# Mutating an antibody Fv against a fungal DUF7709 protein

This site asks a binder to satisfy different kinds of chemistry at once. Hydrophobic helical side chains lie close to both acidic and basic groups, beside a stretch of strand and loop with accessible backbone. The target is a DUF7709 domain-containing protein from fungi, possibly a single domain of it. All structures here are modelled, and every effect on binding comes from a computed interface score rather than an experiment.

Target sequence: MSSLASVNNKIAGGGQSFPEIALADGSKVQTGTVGALLHNIRQYDELSDDAVAEREQLEKDMELAIPTLVKVGFFDLFGSDEWLAGASKGRRFLGQKAKDMGV

Starting Fv: VH: QVQLVQSGAEVKETGESLNISCKVSGNGFIVHEYSWVRQMPGNGLEWMGRIFPIADEENYRPSFQGHVTISADKSTSTAYLQWRSLKASDTAMYYCARSRRGTGLRRRGERGKAIWGQGTMVTVSS VL: EIVMTQSPLTLPVTPGAPASISCRSSQSLLHSDGNNYLDWYLQKPGQSPQLLIYLASNRASGVPDRFSGSGSGTDFTLKISRVEAEDVGVYYCMQHRLTLDFGQGTRLEIK

Here is the predicted structure of the unmutated complex.
């Protein structure tokens, strides 16, 4: 099970898991990624300033989503600069990370 | 301003190994997709396969699978095409190209415009 | 794998005359997003391929407006309204709906 699958499965109910699917061109996509990302952003935004270890873990988890989001063209619809412009700390973190990678 | 600069021409013998490179300038190497395209002398363009560096994912045309390896070095922003054992039929011009990536519900302009390297001529004698 | 068939394979043209190149695909290139995933490239002598038309009908930046693309599904056409000497080369259609496949190429020649 990939690290991203493990992160995404935290929001799955009742022992369920999100499958990886193949696209028509043979590319592999981990399902559940957008839902898990939105959950992690909400958690990140609710952290107190002194929750350093928790913040670092959520940052790692959110970063894991970026390859899949780029693969499916997510940032073509929701550009990294648009994420940076929002008030959410989690949105800003994701937007900045994507921008640093060249998205 | 993005440039794909390929390694120089190669003259090899059958059975030798070869690694040719495609160095990408500018930001964003790992978030784009890179294809290798073969052009045998006097012939058209053939897609060989691609790599998506951020995901460490490669796909090959079946006729090239097992004969070549496509890889990337993220730290040097370089894509590679490798042979373990060259054949005379590998004599060709080889291009790297930055391919379009993602699916858009709406696409406008030249987002993801394909950018090509200058080509690497490989000559394999027996 | 989608088979891409171009015609003609060689196209001699008098300077100033129009030219038309056909490309047919073995499967529909029309995606549910409404786009046809078909591009046209020109490879001038001694050069790398360069993009002319993307998504069937959109001219790439810097491409003269004498070039136009049309078609949908499995049938596509590239037109040059007035051929100029700089247009000499090999024209390729390329599908990118499923991986990538190129047509055989059409060599445009000035006669």
């Amino acid at each position: 099970m990939s690290s991203l699958a493990s992160v995404n499965n935290k929001i799955a109910g009742g022992g369920q898991s999100f499958p990886e699917i193949a696209l028509a061109d043979g590319s592999k996509v981990q399902t559940g990624t957008v839902g898990a990302l939105l959950h992690n952003i909400r958690q990140y935004d609710e952290l107190s300033d002194d929750a350093v270890a928790e913040r670092e873990q959520l940052e790692k988890d959110m970063e894991l989503a970026i390859p899949t989001l780029v693969k499916v063209g997510f940032f073509d619809l929701f550009g990294s600069d648009e994420w940076l412009a929002g008030a959410s700390k989690g949105r800003r973190f994701l937007g900045q990370k994507a921008k640093d990678m060249g998205v | 301003q993005v440039q794909l600069v390929q390694s120089g021409a190669e003259v090899k013998e059958t059975g030798e190994s070869l690694n040719i490179s495609c160095k990408v300038s500018g930001n964003g190497f790992i978030v784009h997709e890179y294809s290798w395209v073969r052009q045998m002398p006097g012939n058209g363009l053939e897609w060989m396969g691609r790599i998506f560096p951020i995901a460490d994912e490669e796909n090959y045309r079946p006729s090239f699978q097992g004969h070549v390896t496509i890889s990337a070095d993220k730290s040097t922003s370089t894509a590679y095409l490798q042979w373990r054992s060259l054949k005379a039929s590998d004599t060709a011009m080889y291009y790297c190209a930055r391919s379009r990536r993602g699916t858009g519900l709406r696409r406008r302009g030249e987002r993801g415009k394909a950018i090509w390297g200058q080509g690497t001529m490989v000559t394999v004698s027996s | 794998e989608i088979v891409m068939t171009q015609s003609p394979l060689t196209l001699p043209v008098t300077p100033g005359a129009p030219a038309s190149i056909s490309c047919r695909s073995s499967q529909s290139l029309l995606h549910s997003d409404g786009n046809n995933y078909l591009d046209w490239y020109l490879q001038k002598p001694g050069q790398s391929p360069q993009l002319l038309i993307y998504l069937a009908s959109n001219r790439a930046s810097g491409v003269p407006d004498r070039f136009s693309g049309s078609g949908s599904g499995t049938d596509f056409t590239l037109k040059i309204s007035r051929v100029e000497a700089e247009d000499v080369g090999v024209y390729y259609c390329m599908q990118h709906r499923l991986t990538l496949d190129f047509g055989q190429g059409t060599r445009l020649e000035i006669k």

Numbering runs sequentially along each chain. Each step mutates the incumbent, the best design so far, and is compared with it.

## Step 1: heavy-chain V31A and F52H

Heavy-chain V31, in CDR-H1, rests against target G102 and V103, while F52, in CDR-H2, covers target V70 and K71. With both mutated, the modelled interface deteriorates sharply. No reliable pose emerges, so lost hydrophobic surface is only a plausible cause. The starting design stays.

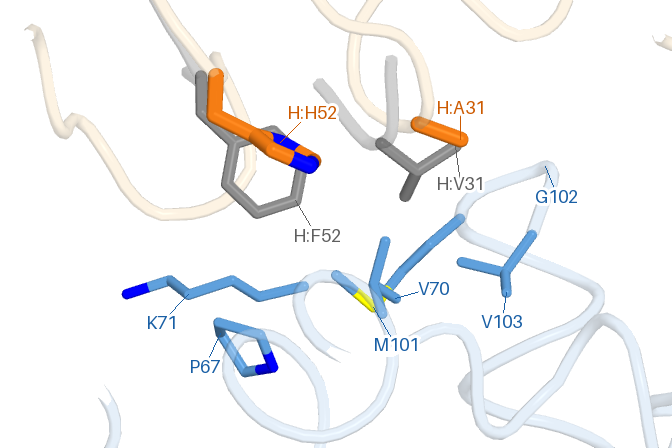
Heavy-chain V31A and F52H with target V70, K71, G102 and V103, showing old side chains in gray, new ones in orange and target residues in blue. These views use one predicted model apiece and draw its polar contacts as dashes; only those that persist from model to model count as bonds in the text.

## Step 2: light-chain L98F

Light-chain L98, in CDR-L3, lies against target A24. The predicted effect of phenylalanine is positive, and it is carried forward. F98 touches the same alanine, and its broad ring may cover that small loop residue better. Heavy-chain V31 meanwhile loses target V103.

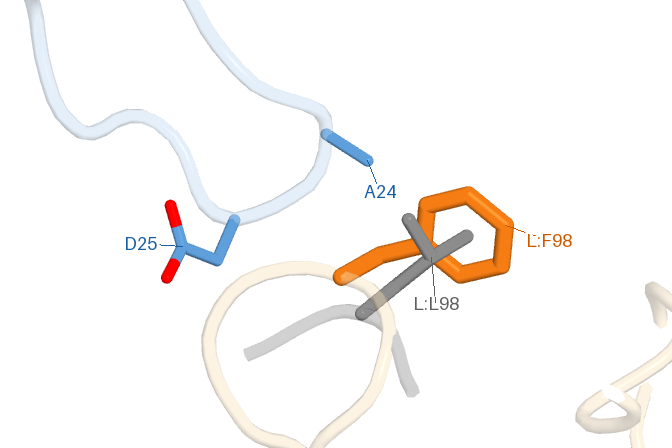
Light-chain L98F with target A24 and D25.

## Step 3: heavy-chain R50Y and R101S

Both arginines form salt bridges with target D25. Heavy-chain R50 also hydrogen-bonds to its backbone, and R101, in CDR-H3, packs against target K71 and bonds to that backbone. Predicted affinity falls steeply, so the incumbent stands. Y50 only grazes target S27, and S101 has no stable partner. Stripping both positive charges from the aspartate is a likely cause.

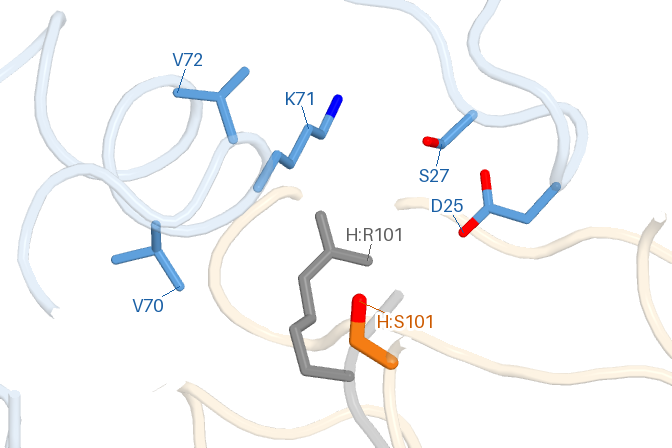
Heavy-chain R101S with target D25, V70 and K71.

## Step 4: heavy-chain V31R and G104S

Heavy-chain V31 contacts target G102, and G104, in CDR-H3, brushes target G73 and D76. The variant is far inferior by the score and is dropped. Its placement is uncertain. Arginine may fit poorly in the valine's space, or the loop may need glycine's flexibility.

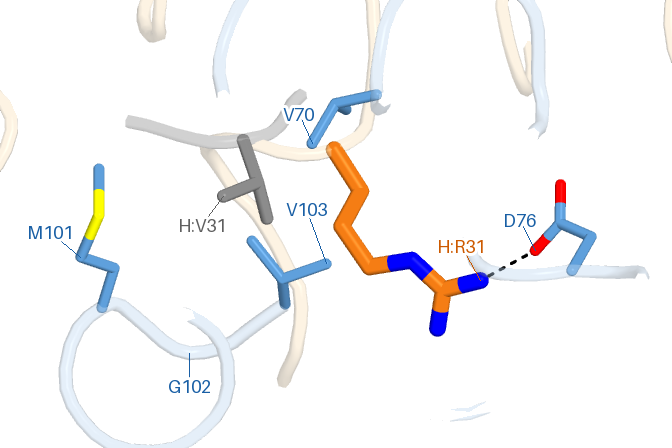
Heavy-chain V31R with target V70, M101, G102 and V103.

## Step 5: heavy-chain I54R and G104Y

Heavy-chain I54, in CDR-H2, sits on target P67, while G104 skims target G73 and D76. The pair is predicted to destabilize the complex severely and is discarded. Again the model cannot dock the Fv with confidence. Both replacements of G104 accompany this result, but each has a partner mutation that could be responsible.

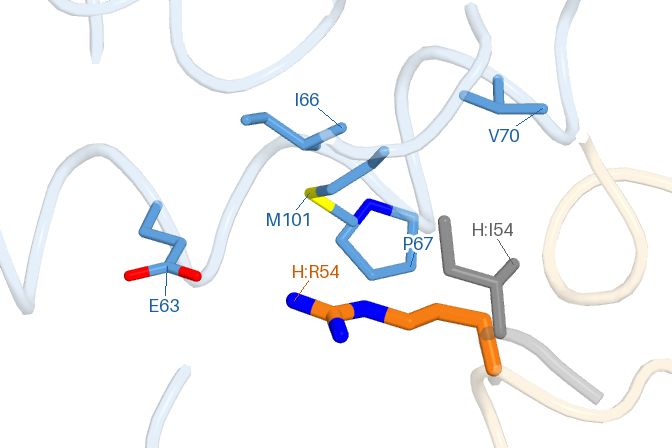
Heavy-chain I54R with target I66, P67 and V70.

## Step 6: heavy-chain E33W and light-chain H31Y

Heavy-chain E33 holds a negative charge near target D25, and light-chain H31, in CDR-L1, has no steady contact. The modelled interface improves, making this the incumbent. W33 packs against target S27, while light-chain Y31 remains unengaged. Heavy-chain R108 gains a salt bridge to target D76, R101 loses its bridge to target D25, and V31 moves from target G102 to M101 and V103. Relieved repulsion and added packing could explain the gain, although neither mutation is isolated.

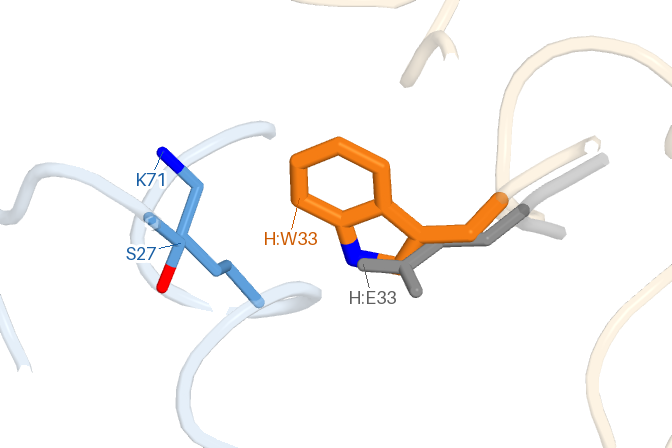
Heavy-chain E33W with target S27 and K71.

## Step 7: heavy-chain I30T and R108L

Heavy-chain I30 leans on target M101, and R108 pairs with target D76. Predicted affinity falls, and neither mutation is kept. T30 scarcely reaches the methionine, L108 finds no partner, and heavy-chain E57 loses target S27 and K28. The missing salt bridge may contribute, even though heavy-chain R101 now pairs with D76.

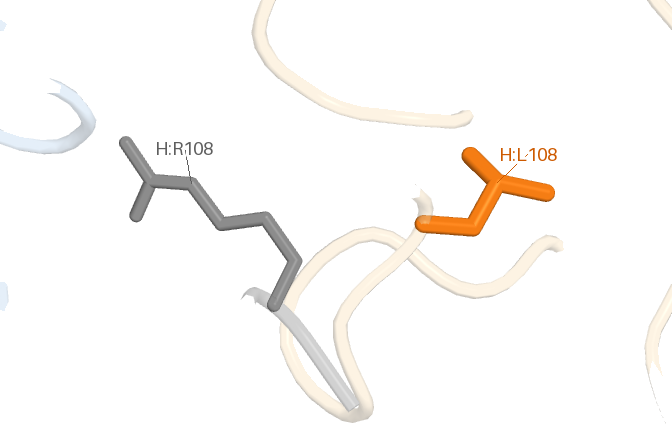
Heavy-chain R108L, with the old binder overlaid on the new pose and no target residue near enough to draw.

## Step 8: heavy-chain V31T

Heavy-chain V31 packs against target M101 and V103. Threonine has a negative predicted effect, so valine stays. T31 touches target V70 and V103, while heavy-chain R108 loses its bridge to target D76 and R111 its bond to the target V103 backbone. Threonine nearly matches valine in shape, which suggests that a hydroxyl is unwelcome among these nonpolar neighbours.

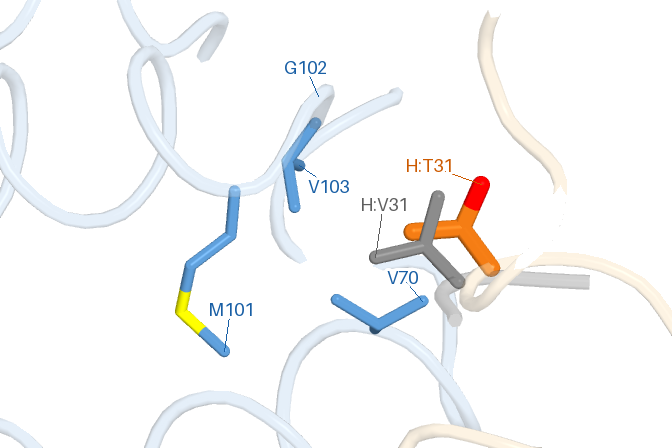
Heavy-chain V31T with target V70, M101 and V103.

## Step 9: heavy-chain I54V and N59K

Heavy-chain I54 contacts target P67, and N59 hydrogen-bonds to the backbone of target G26. The result is inferior by the score and is set aside. V54 keeps P67 and adds target M101, but K59 makes no lasting contact, and light-chain T99 loses its backbone bond with target D25. Looser hydrogen bonding along this target segment is a plausible cost.

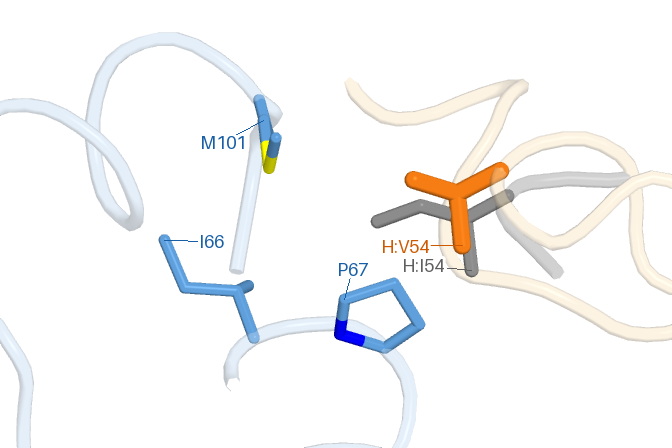
Heavy-chain I54V with target I66, P67 and M101.

## Step 10: heavy-chain G28S and A55L

Heavy-chain G28 lightly touches target M101 and G102, as A55 does target P67. The modelled interface deteriorates, leaving the incumbent in place. S28 now packs against G102 and L55 against P67, so the contacts do not explain the decline.

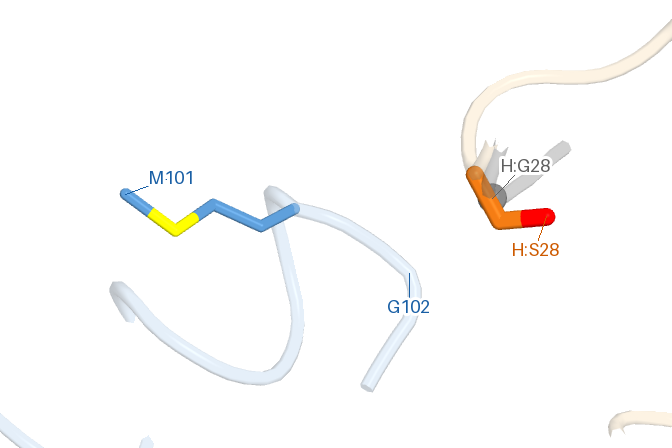
Heavy-chain G28S with target M101 and G102.

## Step 11: heavy-chain W33D

Heavy-chain W33 lies against target S27. Aspartate is predicted to destabilize the complex, and tryptophan is retained. D33 holds no steady contact, and heavy-chain R108 and R111 lose their links to target D76 and V103, respectively. This single mutation supports the reading that a large neutral ring suits the position better than an acid, given the nearby target D25.

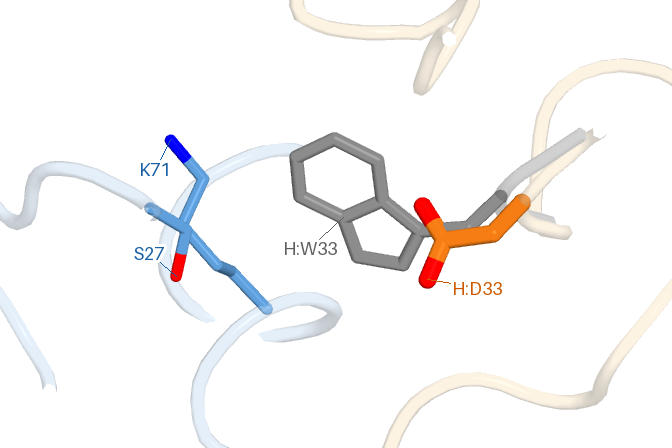
Heavy-chain W33D with target S27 and K71.

## Step 12: heavy-chain G102L and light-chain F98I

Heavy-chain G102 is in marginal contact with target D76, and light-chain F98 covers target A24. The predicted effect is negative, so both are discarded. L102 engages nothing consistently, and I98 merely brushes target A24 and D25. Thinner packing would agree with the earlier preference for phenylalanine over leucine, but the lost glycine may also matter.

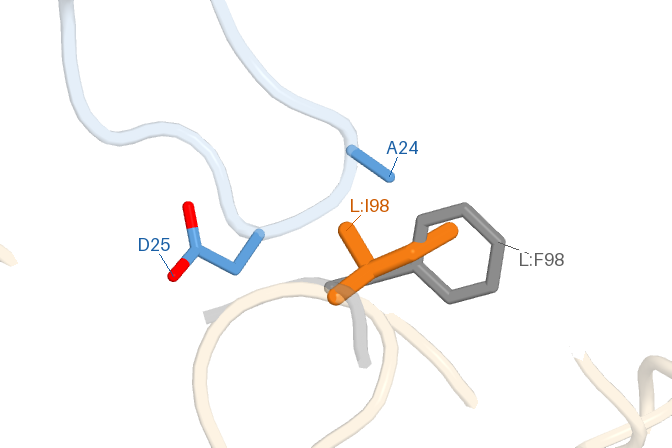
Light-chain F98I with target A24 and D25.

## Step 13: heavy-chain R50N

Heavy-chain R50 grips target D25 through a salt bridge and a hydrogen bond to its backbone. With asparagine, predicted affinity falls, and arginine stays. N50 has no stable contact, and the bonds from heavy-chain N59 to target G26 and from R111 to target V103 disappear. Like tyrosine earlier, asparagine probably lacks the charge and flexible reach that serve D25.

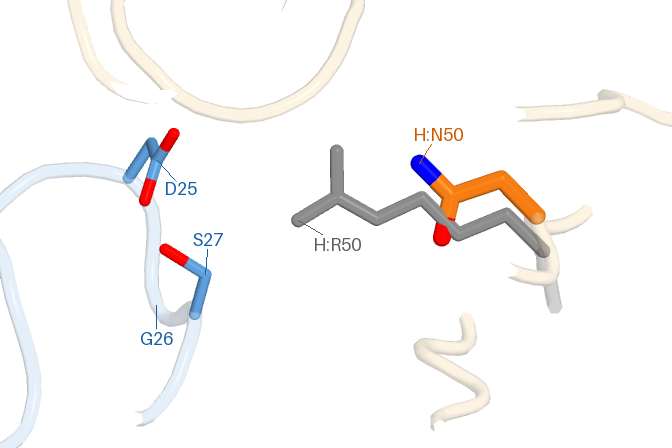
Heavy-chain R50N with target D25, G26 and S27.

## Step 14: heavy-chain I30T and L105R

Heavy-chain I30 packs against target M101, while L105, in CDR-H3, just reaches target L77. This variant is superior by the score and becomes the incumbent.

The pose shifts. T30 hydrogen-bonds to the M101 backbone, and R105 has no steady partner. Heavy-chain I54 gains M101, heavy-chain R101 pairs with target D76, and light-chain Y31 reaches target A24, while heavy-chain R50 gives up its salt bridge to target D25. I30T also appeared in step 7, without that hydrogen bond and with a predicted loss, so the benefit seems to depend on the combination and its new pose.

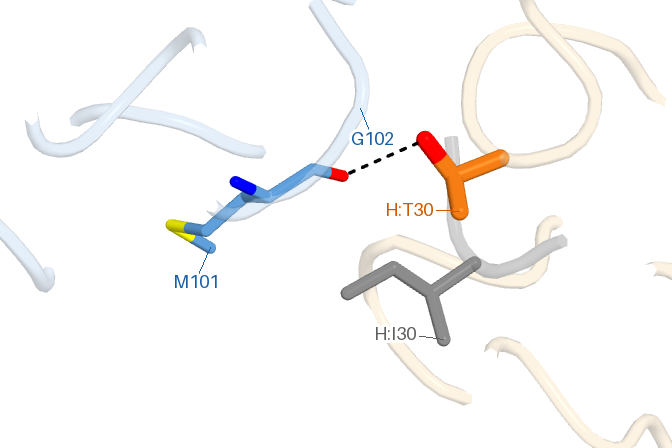
Heavy-chain I30T with target M101 and G102.

## Step 15: heavy-chain R108K and light-chain Y31K

Heavy-chain R108 packs against target D76 and bonds to its backbone, while light-chain Y31 covers target L23 and A24. The modelled interface deteriorates, and the lysines are dropped. In a shifted pose, K108 only grazes target F75, K31 is disengaged, and heavy-chain T30 loses its bond to target M101. Lysine keeps arginine's charge but lacks its planar hydrogen-bonding group, and it offers no ring in place of tyrosine. Either difference could matter.

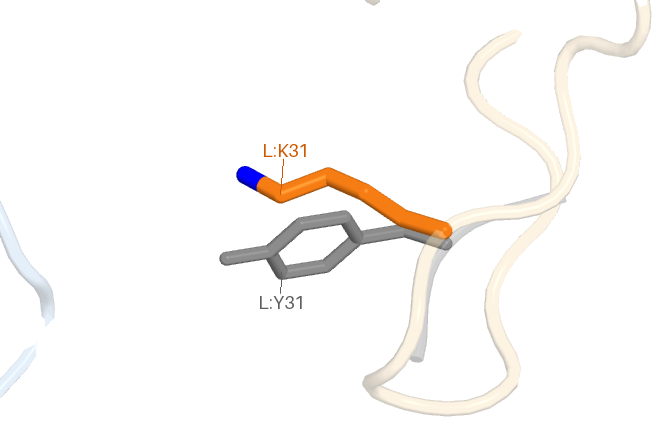
Light-chain Y31K, with the old binder superimposed on the new pose and no target residue within drawing range.

## Step 16: light-chain Y31V and R97F

Light-chain Y31 rests on target L23 and A24, and R97 shares a backbone hydrogen bond with target G26. The pair is predicted to destabilize the complex and is not kept. V31 loses contact, while light-chain F97 and F98 take up A24 and Y37 leaves it. The added packing apparently does not make up for the lost tyrosine contacts and backbone bond.

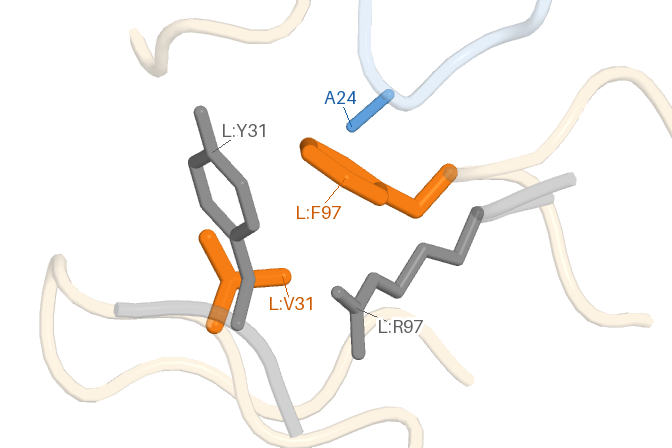
Light-chain R97F and Y31V with target A24, the old binder overlaid on the new pose.

## Step 17: heavy-chain T30Y and E57Q

Heavy-chain T30 bonds to the target M101 backbone, and E57 forms a salt bridge with target K71. Predicted affinity falls sharply, and the incumbent holds. No trustworthy pose remains to inspect. Crowding by tyrosine and loss of the charge pair are both possible causes.

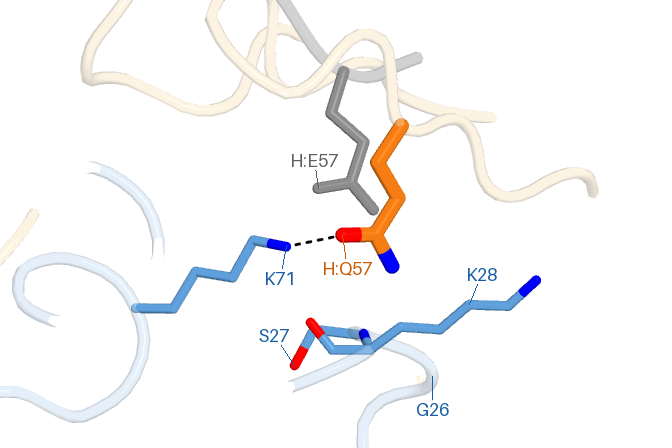
Heavy-chain E57Q with target G26, S27, K28 and K71.

## The resulting design

The best design comes from step 14 and carries heavy-chain I30T, E33W and L105R with light-chain H31Y and L98F. It is far superior to the start by the score, and its interface is predicted with confidence.

Final Fv: VH: QVQLVQSGAEVKETGESLNISCKVSGNGFTVHWYSWVRQMPGNGLEWMGRIFPIADEENYRPSFQGHVTISADKSTSTAYLQWRSLKASDTAMYYCARSRRGTGRRRRGERGKAIWGQGTMVTVSS VL: EIVMTQSPLTLPVTPGAPASISCRSSQSLLYSDGNNYLDWYLQKPGQSPQLLIYLASNRASGVPDRFSGSGSGTDFTLKISRVEAEDVGVYYCMQHRFTLDFGQGTRLEIK

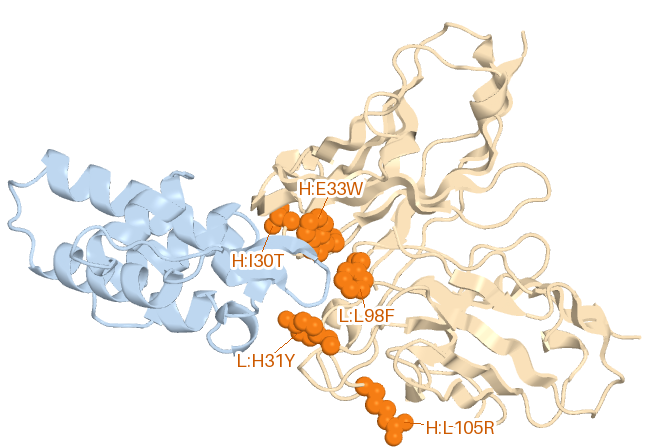
The whole final complex, with the target in pale blue, the binder in pale orange and side chains that differ from the start as orange spheres.

## What this target wants

On the helical side, the predictions favor nonpolar heavy-chain V31, F52 and I54 over target P67, V70, M101 and V103. Charges are met by their opposites: heavy-chain E57 pairs with target K71, and R101 and R111 with target D76, whose backbone R108 also engages. A small polar side chain at heavy-chain 30 can bond to the M101 backbone when the pose allows.

Along target L23 to S27, the predictions favor aromatic packing and backbone hydrogen bonds. Heavy-chain W33 covers S27, light-chain Y31 and Y37 cover A24, heavy-chain R50 bonds to the D25 backbone, and the backbones of light-chain R97 and T99 meet G26 and D25. Phenylalanine is preferred to leucine at light-chain 98, although its A24 contact does not persist in the final pose.

Single mutations argue against an acid at heavy-chain 33, a hydroxyl at heavy-chain 31 and a short neutral replacement for R50. Paired mutations give less certain grounds for leaving heavy-chain G104, R108 and E57 and light-chain Y31 alone.